# Reading a minibinder's interface with flavin reductase

The starting design was a 74-residue minibinder that laid its β-sheet against a flavin reductase from Pseudomonadota.

Target sequence: MSESVAIDRTQFREAMARLGAAVNIVTTKGPEGDVGITVSAVCSVTDDPATVLVCINRSSRQHDIFKATGVLCVNILSHKDEELSPIFAGKDNLPMPERFARAHWTRLVTGAPVLESAAASLDCKVEQTVEVGTHTVFFCAVQAIHLGSSTSGLIYHGRAYHHLHRQPQ

Starting design: SLEEMIEDIVKDNPEIQKLKDGESFTTEKDGYKFTIIPSKKPNTYQAIVRDDKKVYMFKITIDGGKIKVEEIKQ

Predicted complex (target, then binder):
């Protein structure tokens, strides 16, 4: 076994800033109320069965709640949801109930909060977790889907938000 | 009952009362997975318990060595 190469964290973060990623809010229902966190580390794994992965930092206060409930919703943000992204990333350190009060939420089948304005929401049961360094990878089986009315997406690229719109018919 | 199991877990594992914000305690017993997380309020804890089918949630309060466990419905 060879030793791993030490990669500069600033250089790695710069490289990842150029990737461009959909912005999501991942949610669950905990004993003291709803919890949610802004995440870009979401990926489709397979469509048979419909499976996504989500990476959550183990130092996050919400991490152990997600792992313990075993359910989560991936809310894929539309352009209308841009202001929610920094809020659920901890901007102004708002209490969790105040973060949720900034939008309208519903439920599908797991009880996890579903963002009504989202471009799409994937309501999931966690099937497996794997710890990698500072993060846990959650492999999530999709239980229900809500497709929003929005025709746009929200992307984080170059440390800035960008709105993507469908081409006109 | 799950309340009695939680009370026993708290009694048997004194490190639970030493948990700091951001820490948790996890154990398995009788086909259930138990996760205990400190609340912001002193001497108060959240418990999440699940099996293959259902998730149960509890509030734990410890006052003067007395452990109170109350189910949070849903």
């Amino acid at each position: 076994m060879s030793e791993s190469v030490a990669i500069d964290r600033t250089q790695f973060r710069e490289a990842m800033a150029r990737l461009g990623a959909a912005v999501n809010i991942v949610t669950t229902k905990g004993p003291e109320g709803d919890v949610g966190i802004t995440v870009s580390a979401v990926c489709s794994v397979t469509d048979d069965p419909a499976t996504v992965l989500v990476c959550i930092n183990r130092s996050s206060r919400q991490h152990d709640i997600f792992k313990a409930t075993g359910v989560l919703c991936v809310n894929i943000l539309s352009h209308k949801d841009e202001e929610l992204s920094p809020i659920f990333a901890g901007k102004d350190n708002l209490p969790m109930p105040e973060r949720f009060a900034r939008a309208h939420w519903t439920r599908l089948v797991t009880g996890a909060p579903v963002l009504e304005s989202a471009a799409a929401s994937l309501d999931c049961k966690v099937e497996q977790t794997v710890e990698v360094g500072t993060h846990t990878v959650f492999f999530c089986a999709v239980q229900a889907i809500h497709l929003g009315s929005s025709t746009s997406g929200l992307i984080y690229h170059g440390r800035a938000y960008h709105h993507l719109h469908r081409q006109p018919q | 009952s799950l309340e009695e199991m939680i009370e026993d877990i708290v009694k048997d594992n004194p490190e639970i009362q030493k948990l700091k914000d951001g820490e948790s305690f996890t154990t398995e017993k009788d086909g259930y997975k138990f996760t205990i997380i400190p609340s912001k309020k002193p001497n108060t804890y959240q418990a999440i318990v699940r099996d293959d089918k259902k998730v149960y949630m509890f509030k734990i309060t410890i006052d003067g060595g007395k452990i109170k466990v109350e189910e949070i419905k849903q």

Every structure and outcome described here was computed, and no affinity was measured.

The site combined a target loop carrying G30, P31 and E32 with a helix carrying D64, I65, K67, A68 and T69. From the binder's third strand, I48 reached both, resting on P31, I65, A68 and T69, while Q46 lay against P31 and hydrogen-bonded to E32. On the second strand, T35 met A68 and I37 met D64 and I65. On the fourth, M57 covered G30 and P31.

The binder's loops added a salt bridge from D21 to the target's R61, hydrogen bonds from S24 to D64 and from S39 to E32, and a contact between I72 and P31. The binder's K40 sat near the like-charged R61.

Each step changed the best design so far, which at first was this one.

## The edge beside the target helix

Step 1 made E23L, and with it the binder was predicted to fall far below the starting design. The binder's E23, in a loop, had only grazed the target's D64, yet the variant had no reliable placement on the target. Leucine removed a charge and probably exposed a greasy group to water, but the contacts did not explain so large a loss.

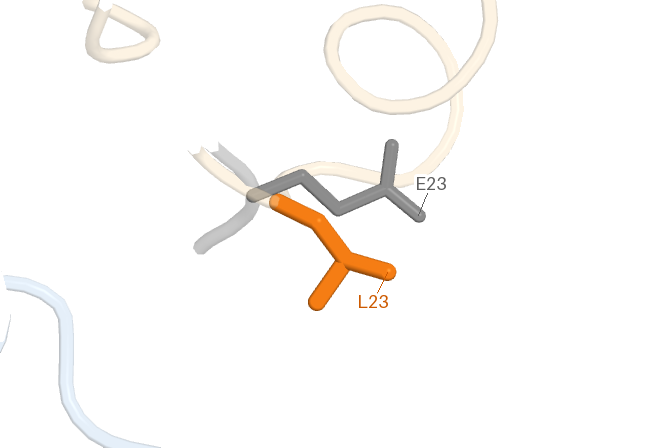
E23L, with no target residue near enough to draw; in the close-ups the old side chain is gray, the new one orange and target residues blue. The close-ups each come from a single predicted structure, whose polar contacts are dashed; only those that persist from model to model count as bonds in the text.

Step 2 paired K33Y with T35N, a variant predicted to bind far less avidly than the starting design. On the binder's second strand, K33 had brushed the target's K67 and T35 had rested on A68; afterwards the complex could not be modelled with confidence. Asparagine lacks threonine's methyl group and suits strands less well, while tyrosine adds a rigid ring. Either mutation could have been responsible.

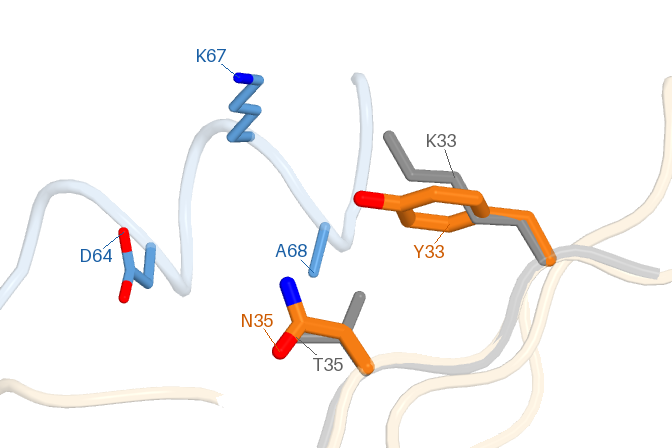
K33Y and T35N, overlaid on the earlier pose, with target D64, K67 and A68.

## The middle of the sheet

Step 3, I48H, seemed to hurt predicted binding badly. The binder's I48 had filled the space among the target's P31, I65, A68 and T69, and the histidine variant found no dependable pose. A flat, polar ring was probably a poor partner for this largely nonpolar surface.

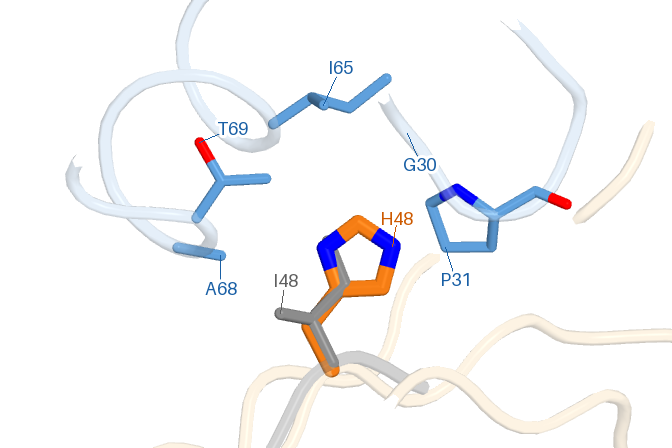
I48H, overlaid on the earlier pose, with target G30, P31, I65, A68 and T69.

Step 4 tried I48L, also computed to be a far weaker binder than the starting design, and again the placement was uncertain. Leucine is as large and about as hydrophobic as isoleucine, but branches one carbon farther from the backbone. The comparison suggested that shape mattered here, perhaps along with isoleucine's preference for strands. I48 stayed.

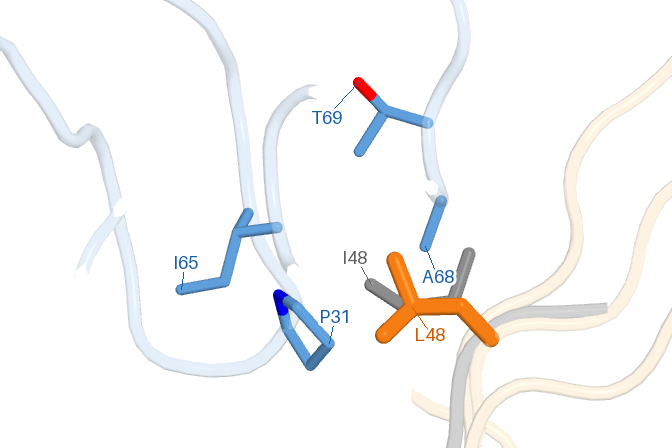
I48L, overlaid on the earlier pose, with target P31, I65, A68 and T69.

## Around the rim

In step 5, with D21Y in place, the binder was predicted to underperform the starting design. The binder's D21 had formed the loop's salt bridge to the target's R61, whereas the tyrosine variant had no trustworthy pose. An aromatic ring can stack against arginine, but it apparently could not replace the negative charge.

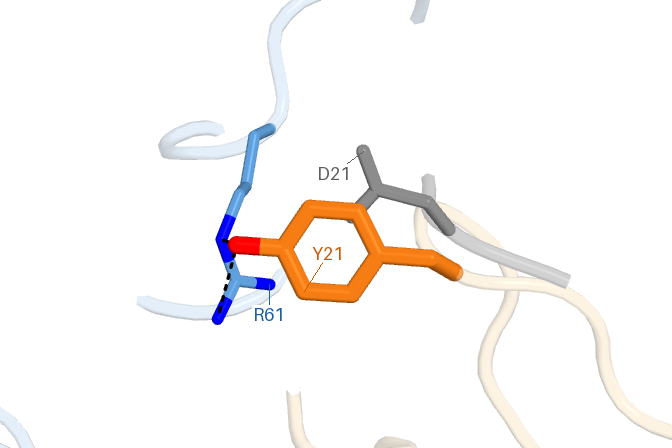
D21Y with target R61.

Step 6 introduced V55M, which was expected to track the starting design closely. On the binder's fourth strand, V55 had hardly reached the target's T69. The longer methionine settled against it, but the binder's I48 lost contact with I65. Gain and loss may have cancelled, and valine was retained.

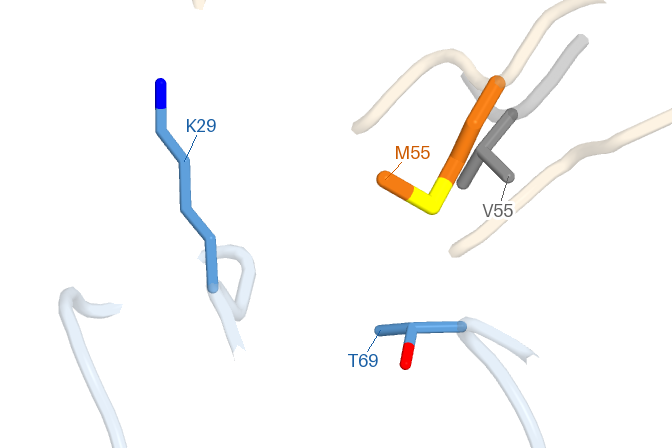
V55M with target K29 and T69.

Step 7 made Q46N, a variant predicted to bind more avidly than the starting design. Like glutamine before it, the binder's N46 lay against the target's P31 and E32 and hydrogen-bonded to E32, so the contacts alone did not account for the gain. One carbon shorter, asparagine may have made the same bond while giving up less flexibility. This became the best design so far.

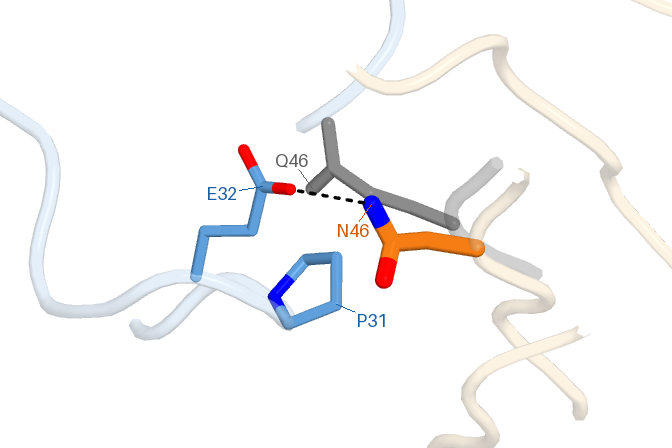
Q46N with target P31 and E32.

Step 8, G22F, seemed to hurt binding in the prediction. The binder's G22 had been at the edge of contact with the target's D64, and the new ring leaned on R61 instead. An added contact was therefore no guarantee of improvement. Glycine permits backbone angles that other residues resist, and this loop may have needed them.

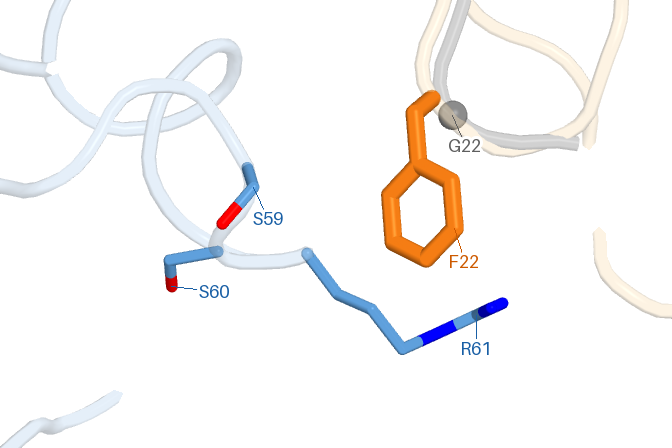
G22F with target S59, S60 and R61.

## The third strand and its neighbours

Step 9 combined K33E and I48N, giving a far weaker predicted binder than the best design so far, with no convincing pose. Glutamate at binder position 33 might have complemented the target's K67, but asparagine at 48 put a small polar group against the nonpolar patch around P31 and I65. Earlier results made I48N the natural suspect, although this pair could not separate the two effects.

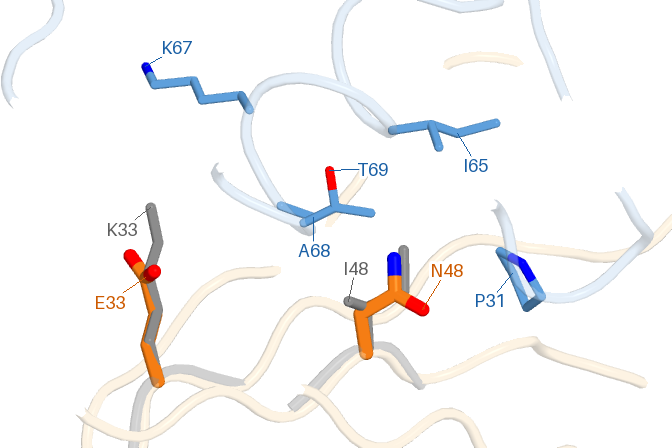
K33E and I48N, overlaid on the earlier pose, with target P31, I65, K67, A68 and T69.

In step 10, with N46R in place, the binder was modelled as falling far short of the best design so far. The binder's N46 had fitted against the target's P31 and E32; with arginine, the docking became uncertain. A positive charge beside E32 looked attractive on paper, but the side chain was probably too long. That reading matched the predicted order of asparagine, then glutamine, then arginine.

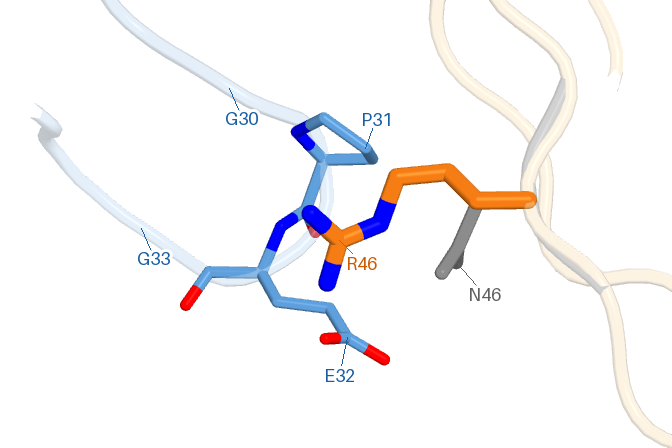
N46R, overlaid on the earlier pose, with target G30, P31, E32 and G33.

## Across the sheet's face

Step 11 introduced M57F, with which the binder was expected to outbind the best design so far. On the fourth strand, M57 had covered the target's G30 and P31, and phenylalanine extended that coverage to K29 and T69. The binder's V55 also closed onto T69, while I37 drew away from D64. Glycine leaves the backbone exposed and proline packs well against aromatic rings, which plausibly made a broad, flat side chain a good match. F57 joined N46 in the design carried forward.

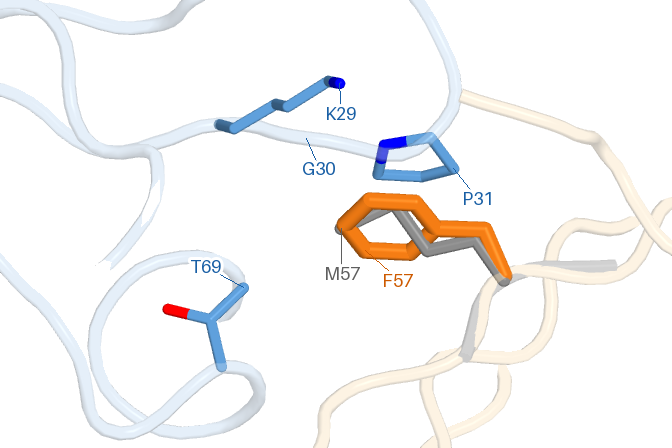
M57F with target K29, G30, P31 and T69.

Step 12 made T35W, a variant computed to bind far less avidly than the best design so far. The binder's T35 had rested on the target's A68. Tryptophan reached K67 as well, but the binder's R50 lost its contact with G70. The bulky ring may have disturbed how the sheet sat on the helix, and threonine was kept.

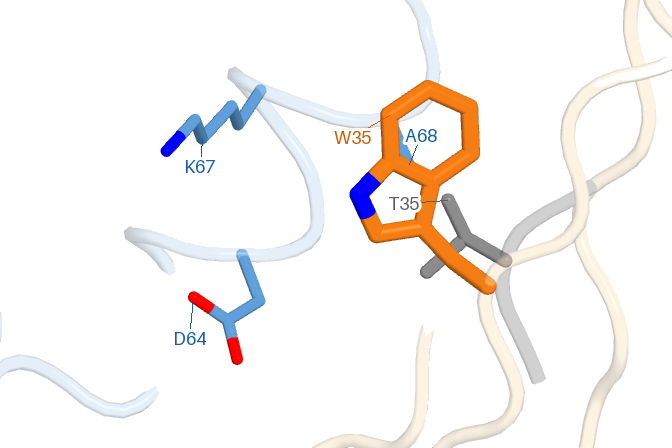
T35W with target D64, K67 and A68.

## The tail and the end of the target helix

Step 13, K73P, seemed neutral for predicted binding. Neither lysine nor proline at this position in the binder's tail held a lasting contact with the target. The neighbouring Q74 stopped resting on the target's K29 at no evident cost, which suggested that this contact contributed little. The mutation was not adopted.

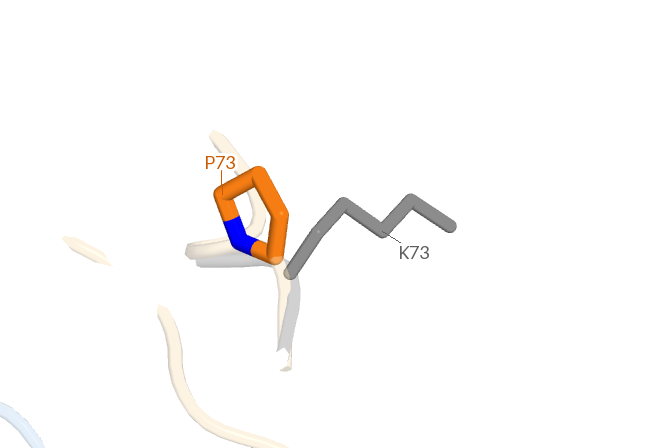
K73P, with no target residue close enough to be drawn.

Step 14 tried R50Q, computed to be a far weaker binder than the best design so far. From the third strand, the binder's R50 had hydrogen-bonded to the backbone of the target's A68 and lain along T69 and G70. Glutamine only skimmed those residues. Backbone carbonyls at the end of a helix welcome a positively charged hydrogen-bond donor, and glutamine probably lacked both the reach and the charge.

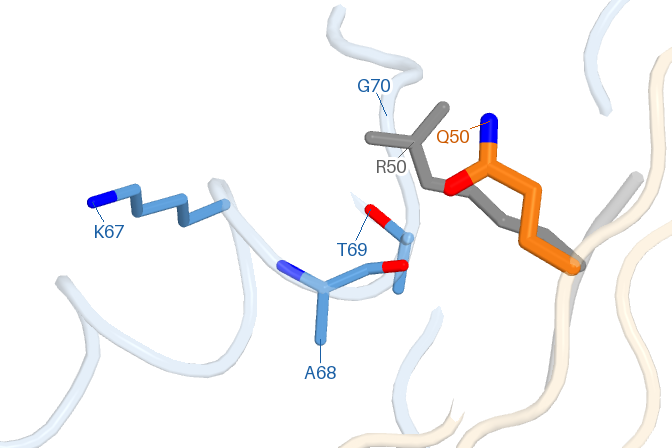
R50Q with target K67, A68, T69 and G70.

## The hydrophobic flanks

In step 15, with I37L and V55L in place, the binder was predicted to outperform the best design so far. At binder position 37, glancing contacts with the target's P31 and I65 became glancing contacts with D64 and I65. At 55, leucine kept valine's contact with T69 and added K29, whose hydrocarbon stem offers a packing surface; the binder's Q74 no longer rested there. Position 55 showed the clearer change, but neither mutation could be credited alone. Both were carried forward.

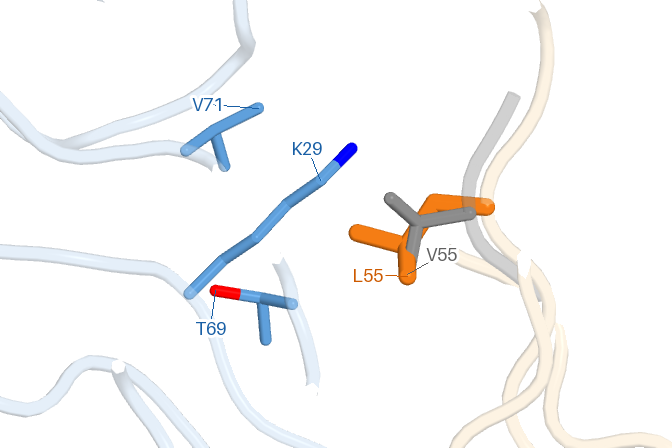
V55L with target K29, T69 and V71.

Step 16 introduced L37A, which was expected to leave the binder far behind the best design so far. The binder's L37 had only lightly met the target's D64 and I65, and alanine made no stable contact. The effect spread, with the binder's S24 no longer packing against D64 and I48 parting from I65. A bulky side chain at 37 seemed to support its neighbours, a role that its own light contacts concealed.

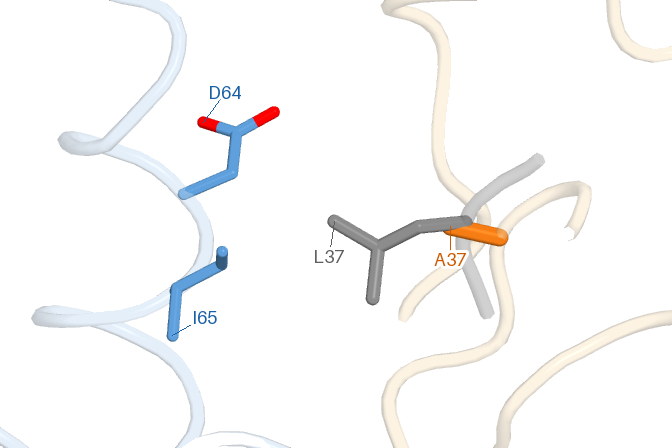
L37A with target D64 and I65.

Step 17 paired L55V with F57L, a variant expected to bind far less avidly than the best design so far. The binder's V55 kept the target's T69 but gave up K29, and L57 retained only P31. The binder's Q74 returned to K29, but S24 lost its packing on D64 and K33 lost a hydrogen bond to the K67 backbone. Reduced coverage of the target loop was a plausible cause, though the blame could not be divided between the mutations.

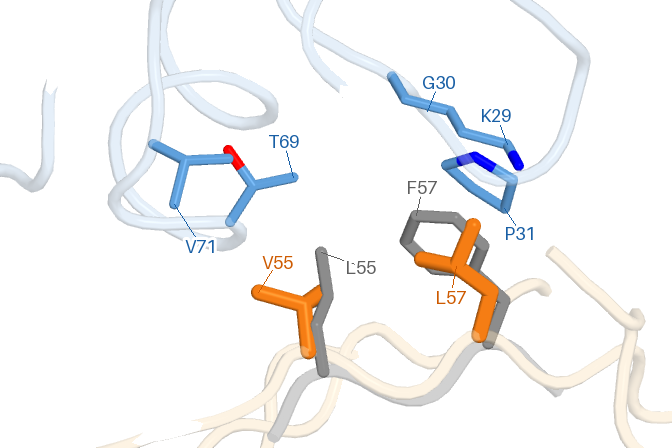
L55V and F57L with target K29, G30, P31, T69 and V71.

## The loop facing target R61

Step 18, D21E, seemed to leave predicted binding about where it was. The binder's longer E21 preserved the salt bridge to the target's R61. Its R50 slipped off G70 without apparent penalty, so the same loss was unlikely to explain step 12 by itself. Taken with D21Y, the result suggested that charge mattered more than exact length at 21. Aspartate stayed.

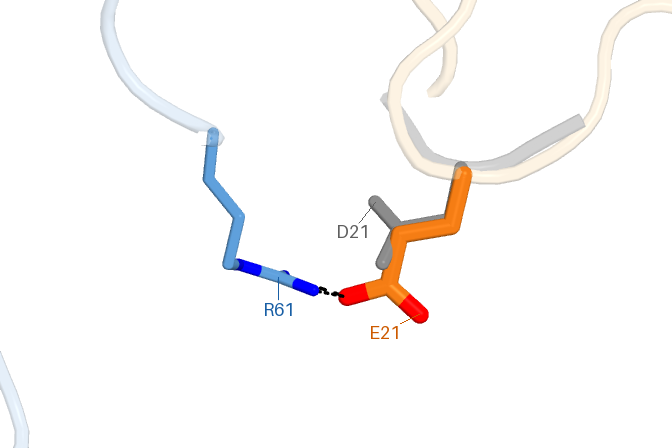
D21E with target R61.

## The whole interface

The best design overall came from step 15 and carried I37L, Q46N, V55L and M57F. It had a confidently modelled interface and was predicted to bind far better than the start.

Final design: SLEEMIEDIVKDNPEIQKLKDGESFTTEKDGYKFTILPSKKPNTYNAIVRDDKKLYFFKITIDGGKIKVEEIKQ

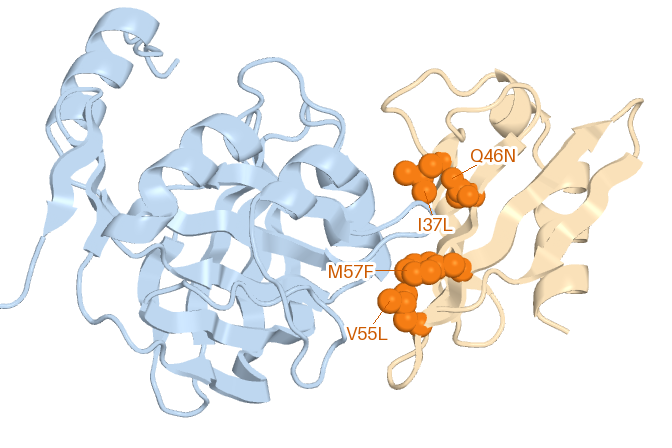
The final complex, with the target pale blue, the binder pale orange and the side chains that differ from the start as orange spheres.

For this target, the predictions favored a closely fitted hydrophobic face with well-placed polar groups around it. At its centre, binder position 48 needed isoleucine against the target's P31, I65, A68 and T69. Phenylalanine at 57 spread across K29, G30 and P31, while the best design had leucine at 55 beside K29 and T69 and leucine at 37 near the helix.

Around that face, the predictions favored a short amide at binder position 46 for the target's E32, arginine at 50 for the A68 backbone, an acid of either length at 21 for R61, and threonine at 35 against A68. They argued against replacing I48, even with leucine, against shrinking 37 or 50, and against large side chains at 22, 35 or 46. They also favored leaving the binder's E23 alone, although it scarcely met the target.